Editing an antibody Fv against a phage tail assembly chaperone

The site on the phage tail assembly chaperone protein (TAC) posed a problem of mixed chemistry. Its largely helical surface set charged and amide side chains beside methionines and leucines, so a binder had to cover greasy patches without stranding polar groups. Every structure and verdict here was computed, with no affinity measurement to back it.

Target sequence: MQILKISIPELDKKPFQVPTSNKNVKEMYRYQLAVATLTNNITDENYAEQSLKLMDTSFDYLKDVLKLTDKQIKIIDEEMDLDGMQKIINKVSARLMGMSEEEADSLDSEETEAGE

Starting Fv: VH: EVQLQESGPSLVKPSQTLSLTCSVTGDSITNGFWSWIRKFPGNKLEYMGYIDYEGDTGYHPSLKSRISITRDTSKNQYYLQLNSVTTEDTATYYCASILRQVWGAGTTVTVSS VL: DIVLTQSPATLSVTPGDSVSLSCRASQSVNVWLHWYQQKSHESPRLLIKYAKFLESGIPSRFSGSGSGTDFTLSINSVETEDFGMYFCQQILLILPTFGGGTKLEIK

Backbone model:
């Protein structure tokens, strides 16, 4: 079982240690299914409720996989916007799916030609 | 290095059960999701299903009533059983791990009288 | 289930042509989409991972773009070895389904 080292300097100077355990891979898929389900159910009438559920689900995913401390949770909640949180989610998921650290860090770059 | 190899019969009669074995080397099958995928003569790919380290399975909805994926962790093998086959099940069958991007060489199974 | 629709079903080209292959998802798959090449009598070969990242060992004439529901595989200056089947695969969900495929053939 590989243990990923995932650098998120906004949360910790040291990389997070994330095993590629089936538990973590299942958590990633549970998260992705939940987001797809909530997104498909969004209407003008329930937009606020569904958006809060998406945010709660996103927090739960990161807490479970990264084993966040209360201090780190507070950083995400009070010092980041949604784009910052989404970048962390994308990096964690990409790493669990098998992307290298460098590939995962480039997910948010402007559209360019694929790889080398 | 993880390697996958399919084995089983090349000919199965209609209404019988197709049984295939995937032998995994280079890692334990308890460390991930292992899949069966098939390619039909018209070059269409179908993801048939998976088995994970806990023995939980997921199957393509069109196959749920007739498919079974099982494993033997002591042999480091996982298995496909497809019941009540018809000529439409004629295909090349692959074992694979999508997360690791490894595929077996494939085994062609013909369903014919 | 997420349905992936690939178009065209068949694309006939001369070596040296540049082509684009389309994959459309029935709902957003974000960037969780792979592209595969499959030549006759071979296992599928991963070309593009996560919509836009070229797999190691794949020639740079291949590129991928898109996110959400619309994805494109591009081949700049097709070579004779590129003829065969191309599949997209969504890897968003635990059952990672394939598109119906595009056949790239010599004109």
């Amino acid at each position: 079982m590989q243990i990923l080292k995932i650098s998120i300097p906004e949360l910790d100077k040291k990389p997070f240690q994330v095993p590629t355990s089936n538990k973590n891979v299942k958590e990633m898929y549970r998260y992705q299914l939940a987001v797809a389900t909530l997104t498909n159910n969004i209407t003008d009438e329930n937009y606020a409720e569904q958006s809060l559920k998406l945010m709660d689900t996103s927090f739960d995913y990161l807490k479970d996989v990264l084993k966040l401390t209360d201090k780190q949770i507070k950083i995400i909640d009070e010092e980041m916007d949604l784009d910052g949180m989404q970048k962390i989610i994308n990096k964690v998921s990409a790493r669990l799916m098998g992307m290298s650290e460098e590939e995962a860090d480039s997910l948010d770059s402007e559209e360019t030609e694929a790889g080398e | 290095e993880v390697q996958l190899q399919e084995s089983g019969p090349s000919l199965v009669k209609p209404s019988q059960t197709l049984s295939l074995t995937c032998s995994v080397t280079g890692d334990s099958i308890t460390n991930g999701f292992w899949s069966w995928i098939r390619k039909f003569p018209g070059n269409k790919l179908e993801y048939m299903g998976y088995i994970d380290y806990e023995g939980d399975t997921g199957y393509h909805p069109s196959l749920k009533s007739r498919i079974s994926i099982t494993r033997d962790t002591s042999k480091n093998q996982y298995y496909l059983q497809l019941n009540s086959v018809t000529t439409e099940d004629t295909a090349t069958y692959y074992c694979a791990s999508i997360l690791r991007q490894v595929w077996g060489a494939g085994t062609t199974v013909t369903v014919s009288s | 289930d997420i349905v992936l629709t690939q178009s065209p079903a068949t694309l006939s080209v001369t070596p040296g042509d540049s082509v684009s292959l389309s994959c459309r998802a029935s709902q957003s798959v974000n960037v969780w989409l792979h592209w595969y090449q499959q030549k006759s009598h071979e296992s599928p070969r991963l070309l593009i991972k996560y919509a836009k990242f070229l797999e190691s060992g794949i020639p740079s004439r291949f590129s991928g773009s898109g996110s959400g529901t619309d994805f494109t595989l591009s081949i700049n200056s097709v070579e004779t070895e590129d003829f065969g089947m191309y599949f997209c695969q969504q890897i968003l969900l635990i059952l990672p389904t394939f598109g119906g495929g595009t056949k790239l053939e010599i004109k």

HC and LC mark the binder's heavy and light chains, and residues without either label belong to the target. Numbering runs sequentially along each chain rather than following an antibody scheme. Each round edited the incumbent, the best design up to that point.

Round 1. LC Tyr50 to Arg and LC Leu54 to Phe made binding far less likely, by the model. The tyrosine had lain against Met97 and Met99 and hydrogen-bonded to the Met97 backbone, while the leucine had touched Ala114. The variant had no reliable placement. A charge may have suited the methionines poorly, though either edit could have been responsible.

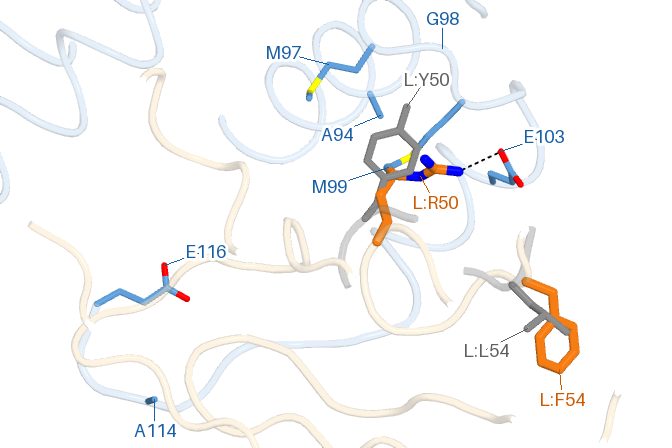
LC Tyr50 to Arg and LC Leu54 to Phe near target Met97, Met99 and Ala114, with old side chains gray, new ones orange and target residues blue. In every panel, a dashed line is a polar contact in that particular model; the text goes by what most predictions agree on, which may be fewer bonds.

Round 2. HC Asn31 to Ser, HC Tyr53 to Phe, LC Lys52 to Arg and LC Ile91 to Leu left the Fv much less likely to bind in the model. HC Tyr53 had rested on Asn22, and LC Lys52 had hydrogen-bonded to the backbone of Ser106 and Leu107. The other positions had only grazed the target. No dependable pose emerged to show why such conservative edits cost so much.

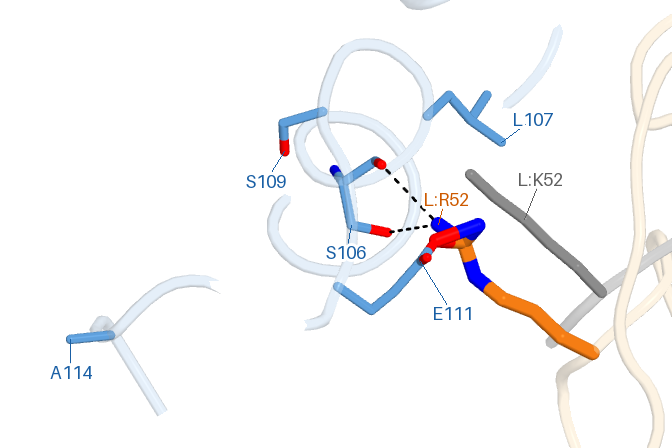
LC Lys52 to Arg beside target Ser106 and Leu107.

Round 3. With HC Tyr53 to Phe alone, the model judged binding less likely. The tyrosine had packed against Asn22, and the variant's pose was uncertain. The edit removed only a hydroxyl, which suggested that this group helped in the starting design, although no hydrogen bond accounted for it.

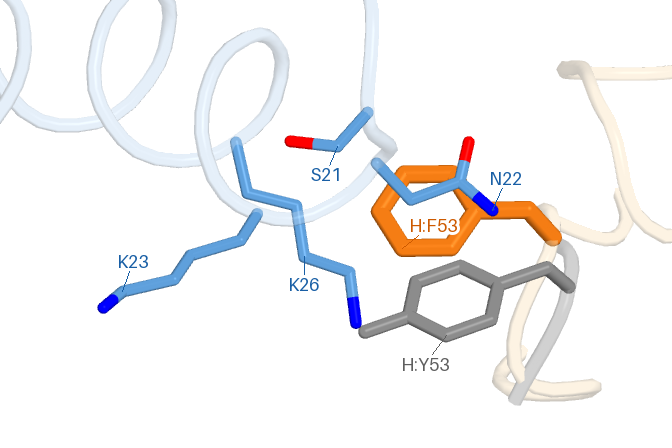
HC Tyr53 to Phe near target Asn22 and Lys26, with the variant laid onto the earlier design's pose.

Round 4. HC Glu54 to Asp with LC Leu92 to Phe was more likely to bind, by the model, and became the incumbent. The shorter acid lost its salt bridge to Lys26, while LC Phe92 kept the leucine's packing and backbone hydrogen bond with Gln32. Elsewhere, HC Tyr53 reached Lys26, LC Val31 met Leu107 and LC Trp32 hydrogen-bonded to Gln32. The gain may have come from this broader fit, but neither edit could be credited alone.

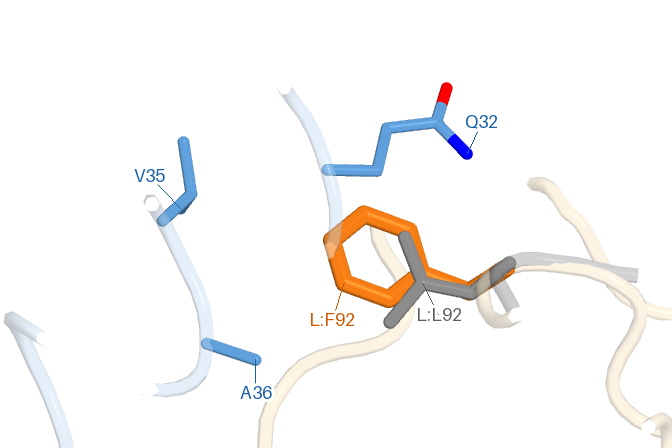
LC Leu92 to Phe beside target Gln32, Val35 and Ala36.

Round 5. HC Tyr53 to Trp and LC Phe92 to Leu gave a design that the model found far less likely to bind. The original rings had covered Asn22 and Lys26 on the HC side and Gln32 on the LC side, and the variant could not be placed with confidence. Tryptophan may have been too bulky, or the return to leucine may have undone the previous gain.

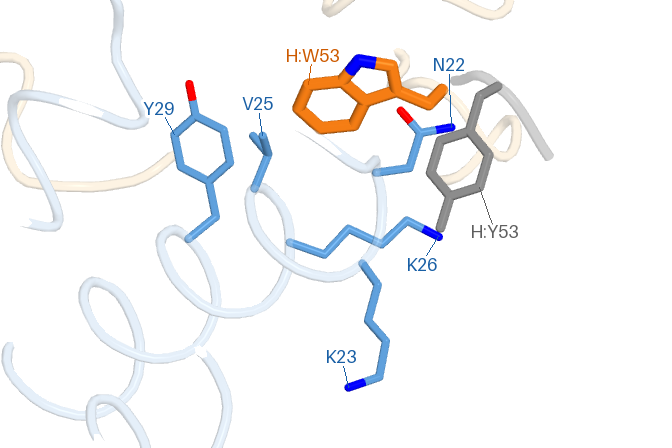
HC Tyr53 to Trp near target Asn22, Val25 and Lys26.

Round 6. After HC Asp56 to Arg and LC Phe92 to Ile, the predicted likelihood of binding fell sharply. The aspartate had formed a salt bridge with Lys26, so arginine plausibly turned attraction into repulsion. Isoleucine also removed the ring lying on Gln32. With no trustworthy pose, the two effects could not be separated.

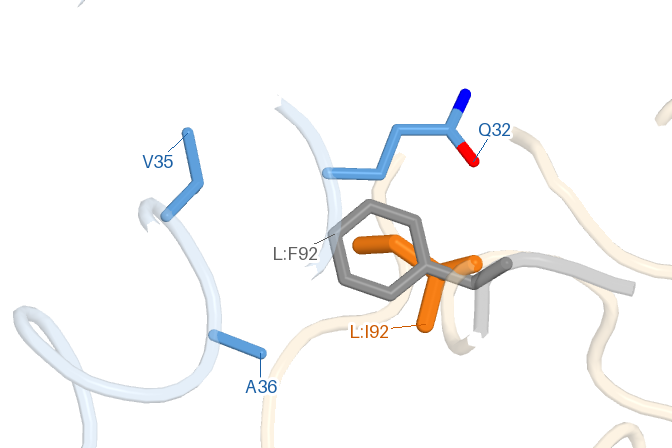
LC Phe92 to Ile beside target Gln32, Val35 and Ala36.

Round 7. HC Phe33 to Ala and LC Lys49 to Asn were far less likely to yield a binder, by the model. The phenylalanine had only brushed Val25, but the framework lysine had paired with Glu103. No clear pose remained. Asparagine could not supply that charge, and the lost ring might also have supported neighboring loops.

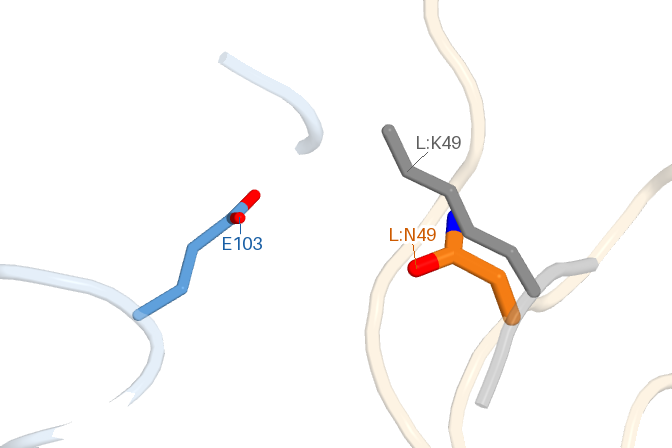
LC Lys49 to Asn beside target Glu103.

Round 8. HC Gly32 to Tyr, HC Tyr53 to Arg, HC Leu99 to Ile and LC Phe92 to Pro made modelled binding much less likely. The glycine and leucine had lightly touched Asn22 and Tyr29, respectively, and the pose was now unresolved. Possible causes included crowding near Asn22, a positive charge beside Lys26, and proline disturbing the backbone that had bonded to Gln32.

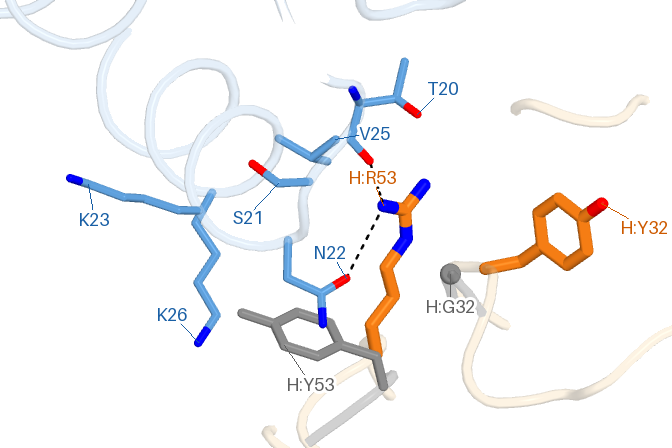
HC Tyr53 to Arg and HC Gly32 to Tyr near target Asn22, Val25 and Lys26.

Round 9. HC Tyr53 to Phe and LC Tyr50 to Phe made the Fv more likely to bind, by the model, and both were carried forward. HC Phe53 still covered Asn22 and Lys26. LC Phe50 gave up the hydrogen bond to Met97 but stayed against Met97 and Met99, suggesting that nonpolar contact sufficed there. The HC edit had hurt in round 3, so either its effect depended on the surrounding sequence or the LC edit outweighed it.

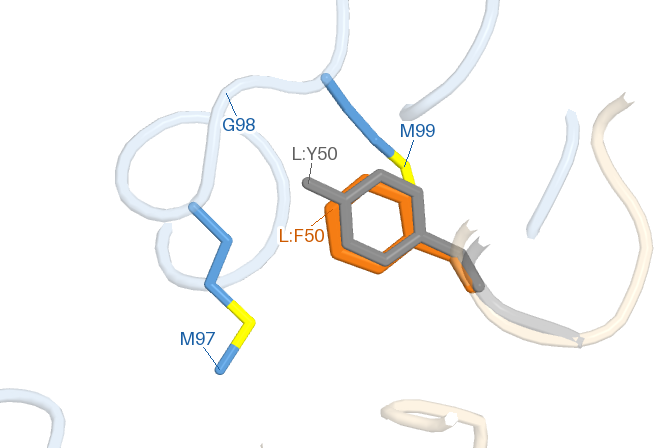
LC Tyr50 to Phe beside target Met97, Gly98 and Met99.

Round 10. LC Phe92 to Asn, on its own, was far less likely to bind according to the model. The phenylalanine had packed on Gln32 and Val35 and bonded to Gln32 through its backbone, whereas asparagine held no lasting contact. The pose shifted. HC Tyr50, Phe53 and Asp54 picked up Leu33, Tyr29 and Arg30, respectively, while HC Phe53 left Asn22, HC Asp56 left Lys26 and LC Leu93 left Leu33. A large nonpolar side chain here apparently helped fix the whole orientation.

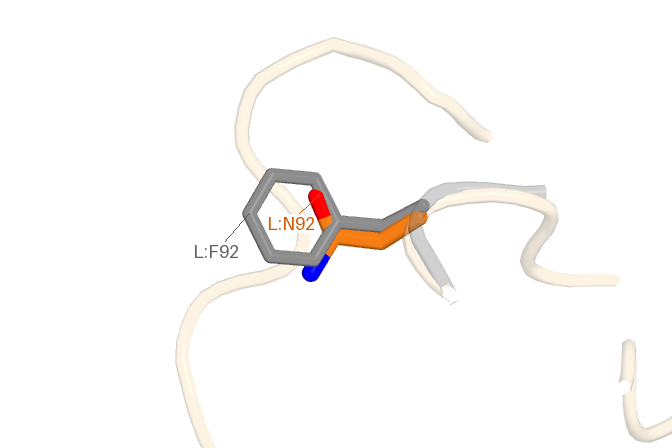
LC Phe92 to Asn, with the old binder laid onto the new pose and no target residue close enough to draw.

Round 11. LC Pro96 to Ala raised the modelled likelihood of binding and gave the next incumbent. Neither residue touched the target consistently, so the contacts did not explain the gain. Removing proline may have relaxed the loop that carried LC Phe92, Leu93 and Ile94.

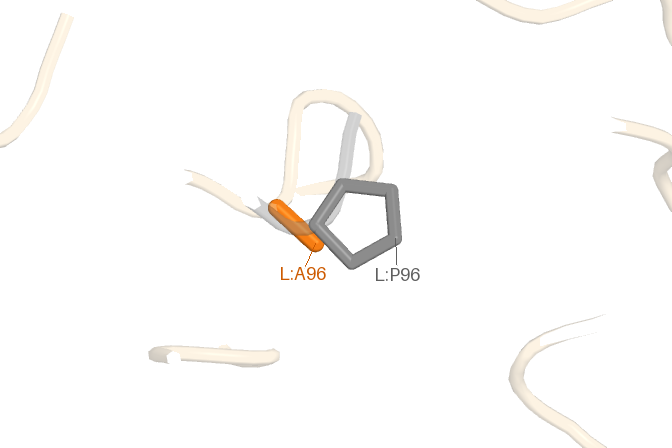
LC Pro96 to Ala, with no target residue close enough to draw.

Round 12. With HC Phe33 to Trp, HC Asp54 to Tyr, HC Leu99 to Ser and LC Phe53 to Asp, binding became far less likely, by the model. LC Phe53 had packed on Met99 and Glu103, and its replacement set a negative charge beside that glutamate, a plausible main cause. HC Trp33 kept the phenylalanine's contact with Tyr29, but HC Ser99 lost a faint touch on Val25 and Tyr29. HC Asp54, by then paired with Lys26, gave way to a ring against Asn22 and Lys26. Among other changes, LC Trp32 came off Met99.

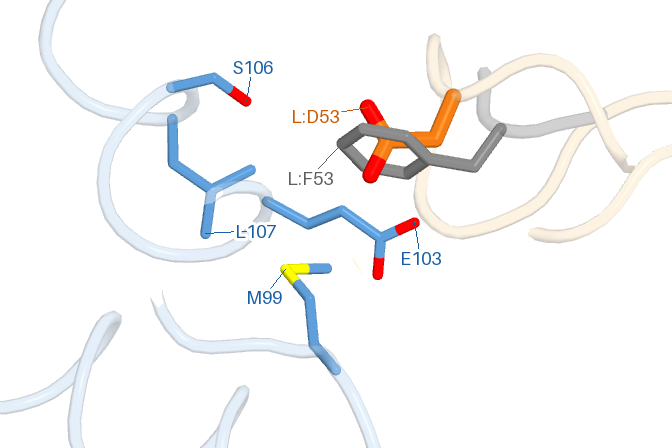
LC Phe53 to Asp near target Met99, Glu103 and Leu107.

Round 13. HC Leu99 to Met, LC Asn30 to Phe, LC Phe50 to Trp and LC Lys52 to Thr were together more likely to bind in the model, and all entered the incumbent. LC Phe30 traded a hydrogen bond with Asn90 for packing on Asn90 and Leu107. LC Trp50 covered Gly98 and Met99 instead of Met97 and Met99. HC Met99 remained marginal, and LC Thr52 dropped the lysine's slight contact with Ser106 and Leu107. Added aromatic surface was a reasonable explanation, though no edit was isolated.

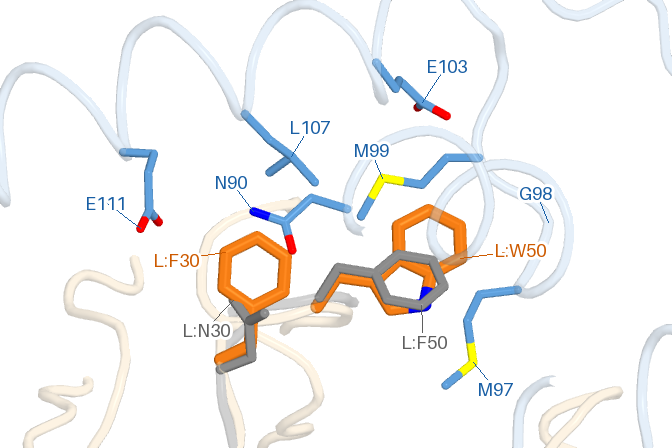
LC Phe50 to Trp and LC Asn30 to Phe near target Asn90, Gly98, Met99 and Leu107.

Round 14. HC Asp54 to Tyr left the design about as likely to bind, by the model, and the incumbent stayed. Packing on Lys26 replaced the salt bridge, and HC Met99 settled against Val25. The new contacts seemed to offset the lost charge pair, which also made this edit a less likely culprit in round 12.

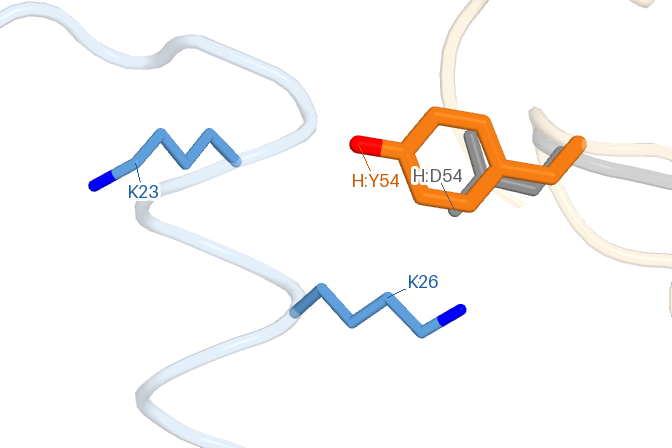
HC Asp54 to Tyr beside target Lys23 and Lys26.

Round 15. For HC Phe53 to Leu with LC Phe30 to Leu, the model rated binding far less likely. HC Leu53 kept Asn22 but no longer reached Lys26. LC Leu30 lost Leu107 and only skimmed Asn90. Each ring had spanned neighboring target residues, and leucine appeared too small to do so, although the cost of each edit was unknown.

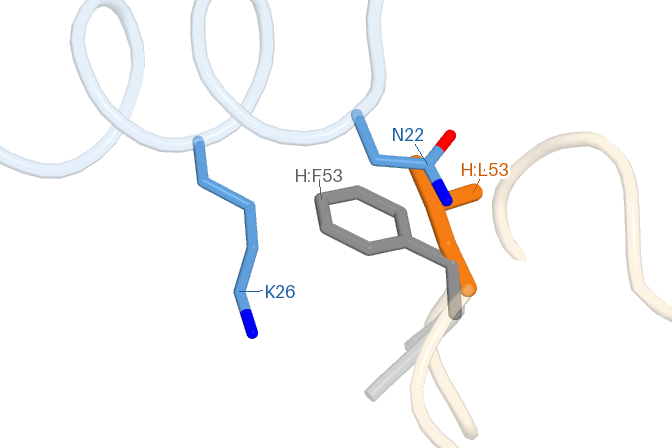
HC Phe53 to Leu beside target Asn22 and Lys26.

The best design was the incumbent from round 13. It was far more likely to bind than the starting Fv, by the model, and its interface was confidently predicted. It carried HC Phe53, Asp54 and Met99, and LC Phe30, Trp50, Thr52, Phe92 and Ala96.

Final Fv: VH: EVQLQESGPSLVKPSQTLSLTCSVTGDSITNGFWSWIRKFPGNKLEYMGYIDFDGDTGYHPSLKSRISITRDTSKNQYYLQLNSVTTEDTATYYCASIMRQVWGAGTTVTVSS VL: DIVLTQSPATLSVTPGDSVSLSCRASQSVFVWLHWYQQKSHESPRLLIKWATFLESGIPSRFSGSGSGTDFTLSINSVETEDFGMYFCQQIFLILATFGGGTKLEIK

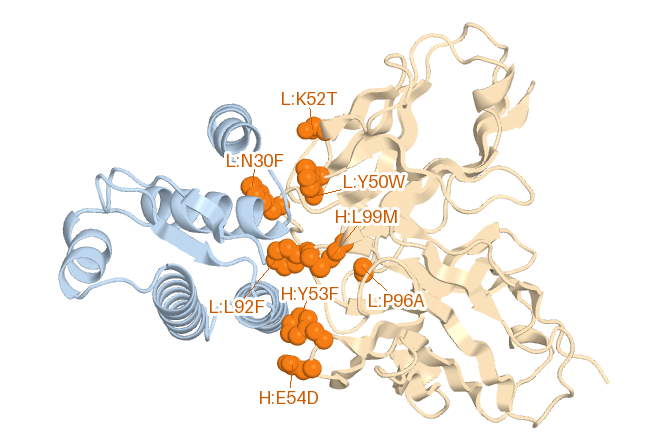
The whole final complex, with the target pale blue, the binder pale orange and side chains that differ from the start shown as orange spheres.

For this target, the predictions favored broad aromatic packing with acids placed beside Lys26. LC Phe92 on Gln32 and Val35 had the clearest single-edit support, with nonpolar LC Leu93 and Ile94 alongside on Leu33 and Tyr29, and alanine preferred to proline at LC position 96. The favored design covered the stretch from Asn90 to Leu107 with LC Phe30, Trp32, Trp50 and Phe53, and Tyr29 with HC Phe33. Around Asn22 and Lys26, it used a six-membered ring at HC position 53 and an acid at HC position 56, while HC position 54 accepted aspartate or tyrosine.

The predictions disfavored asparagine in place of LC Phe92. On the weaker evidence of combined edits, they also argued against positive charge near Lys26 or the methionines, negative charge near Glu103, and shrinking the rings that spanned neighboring target residues.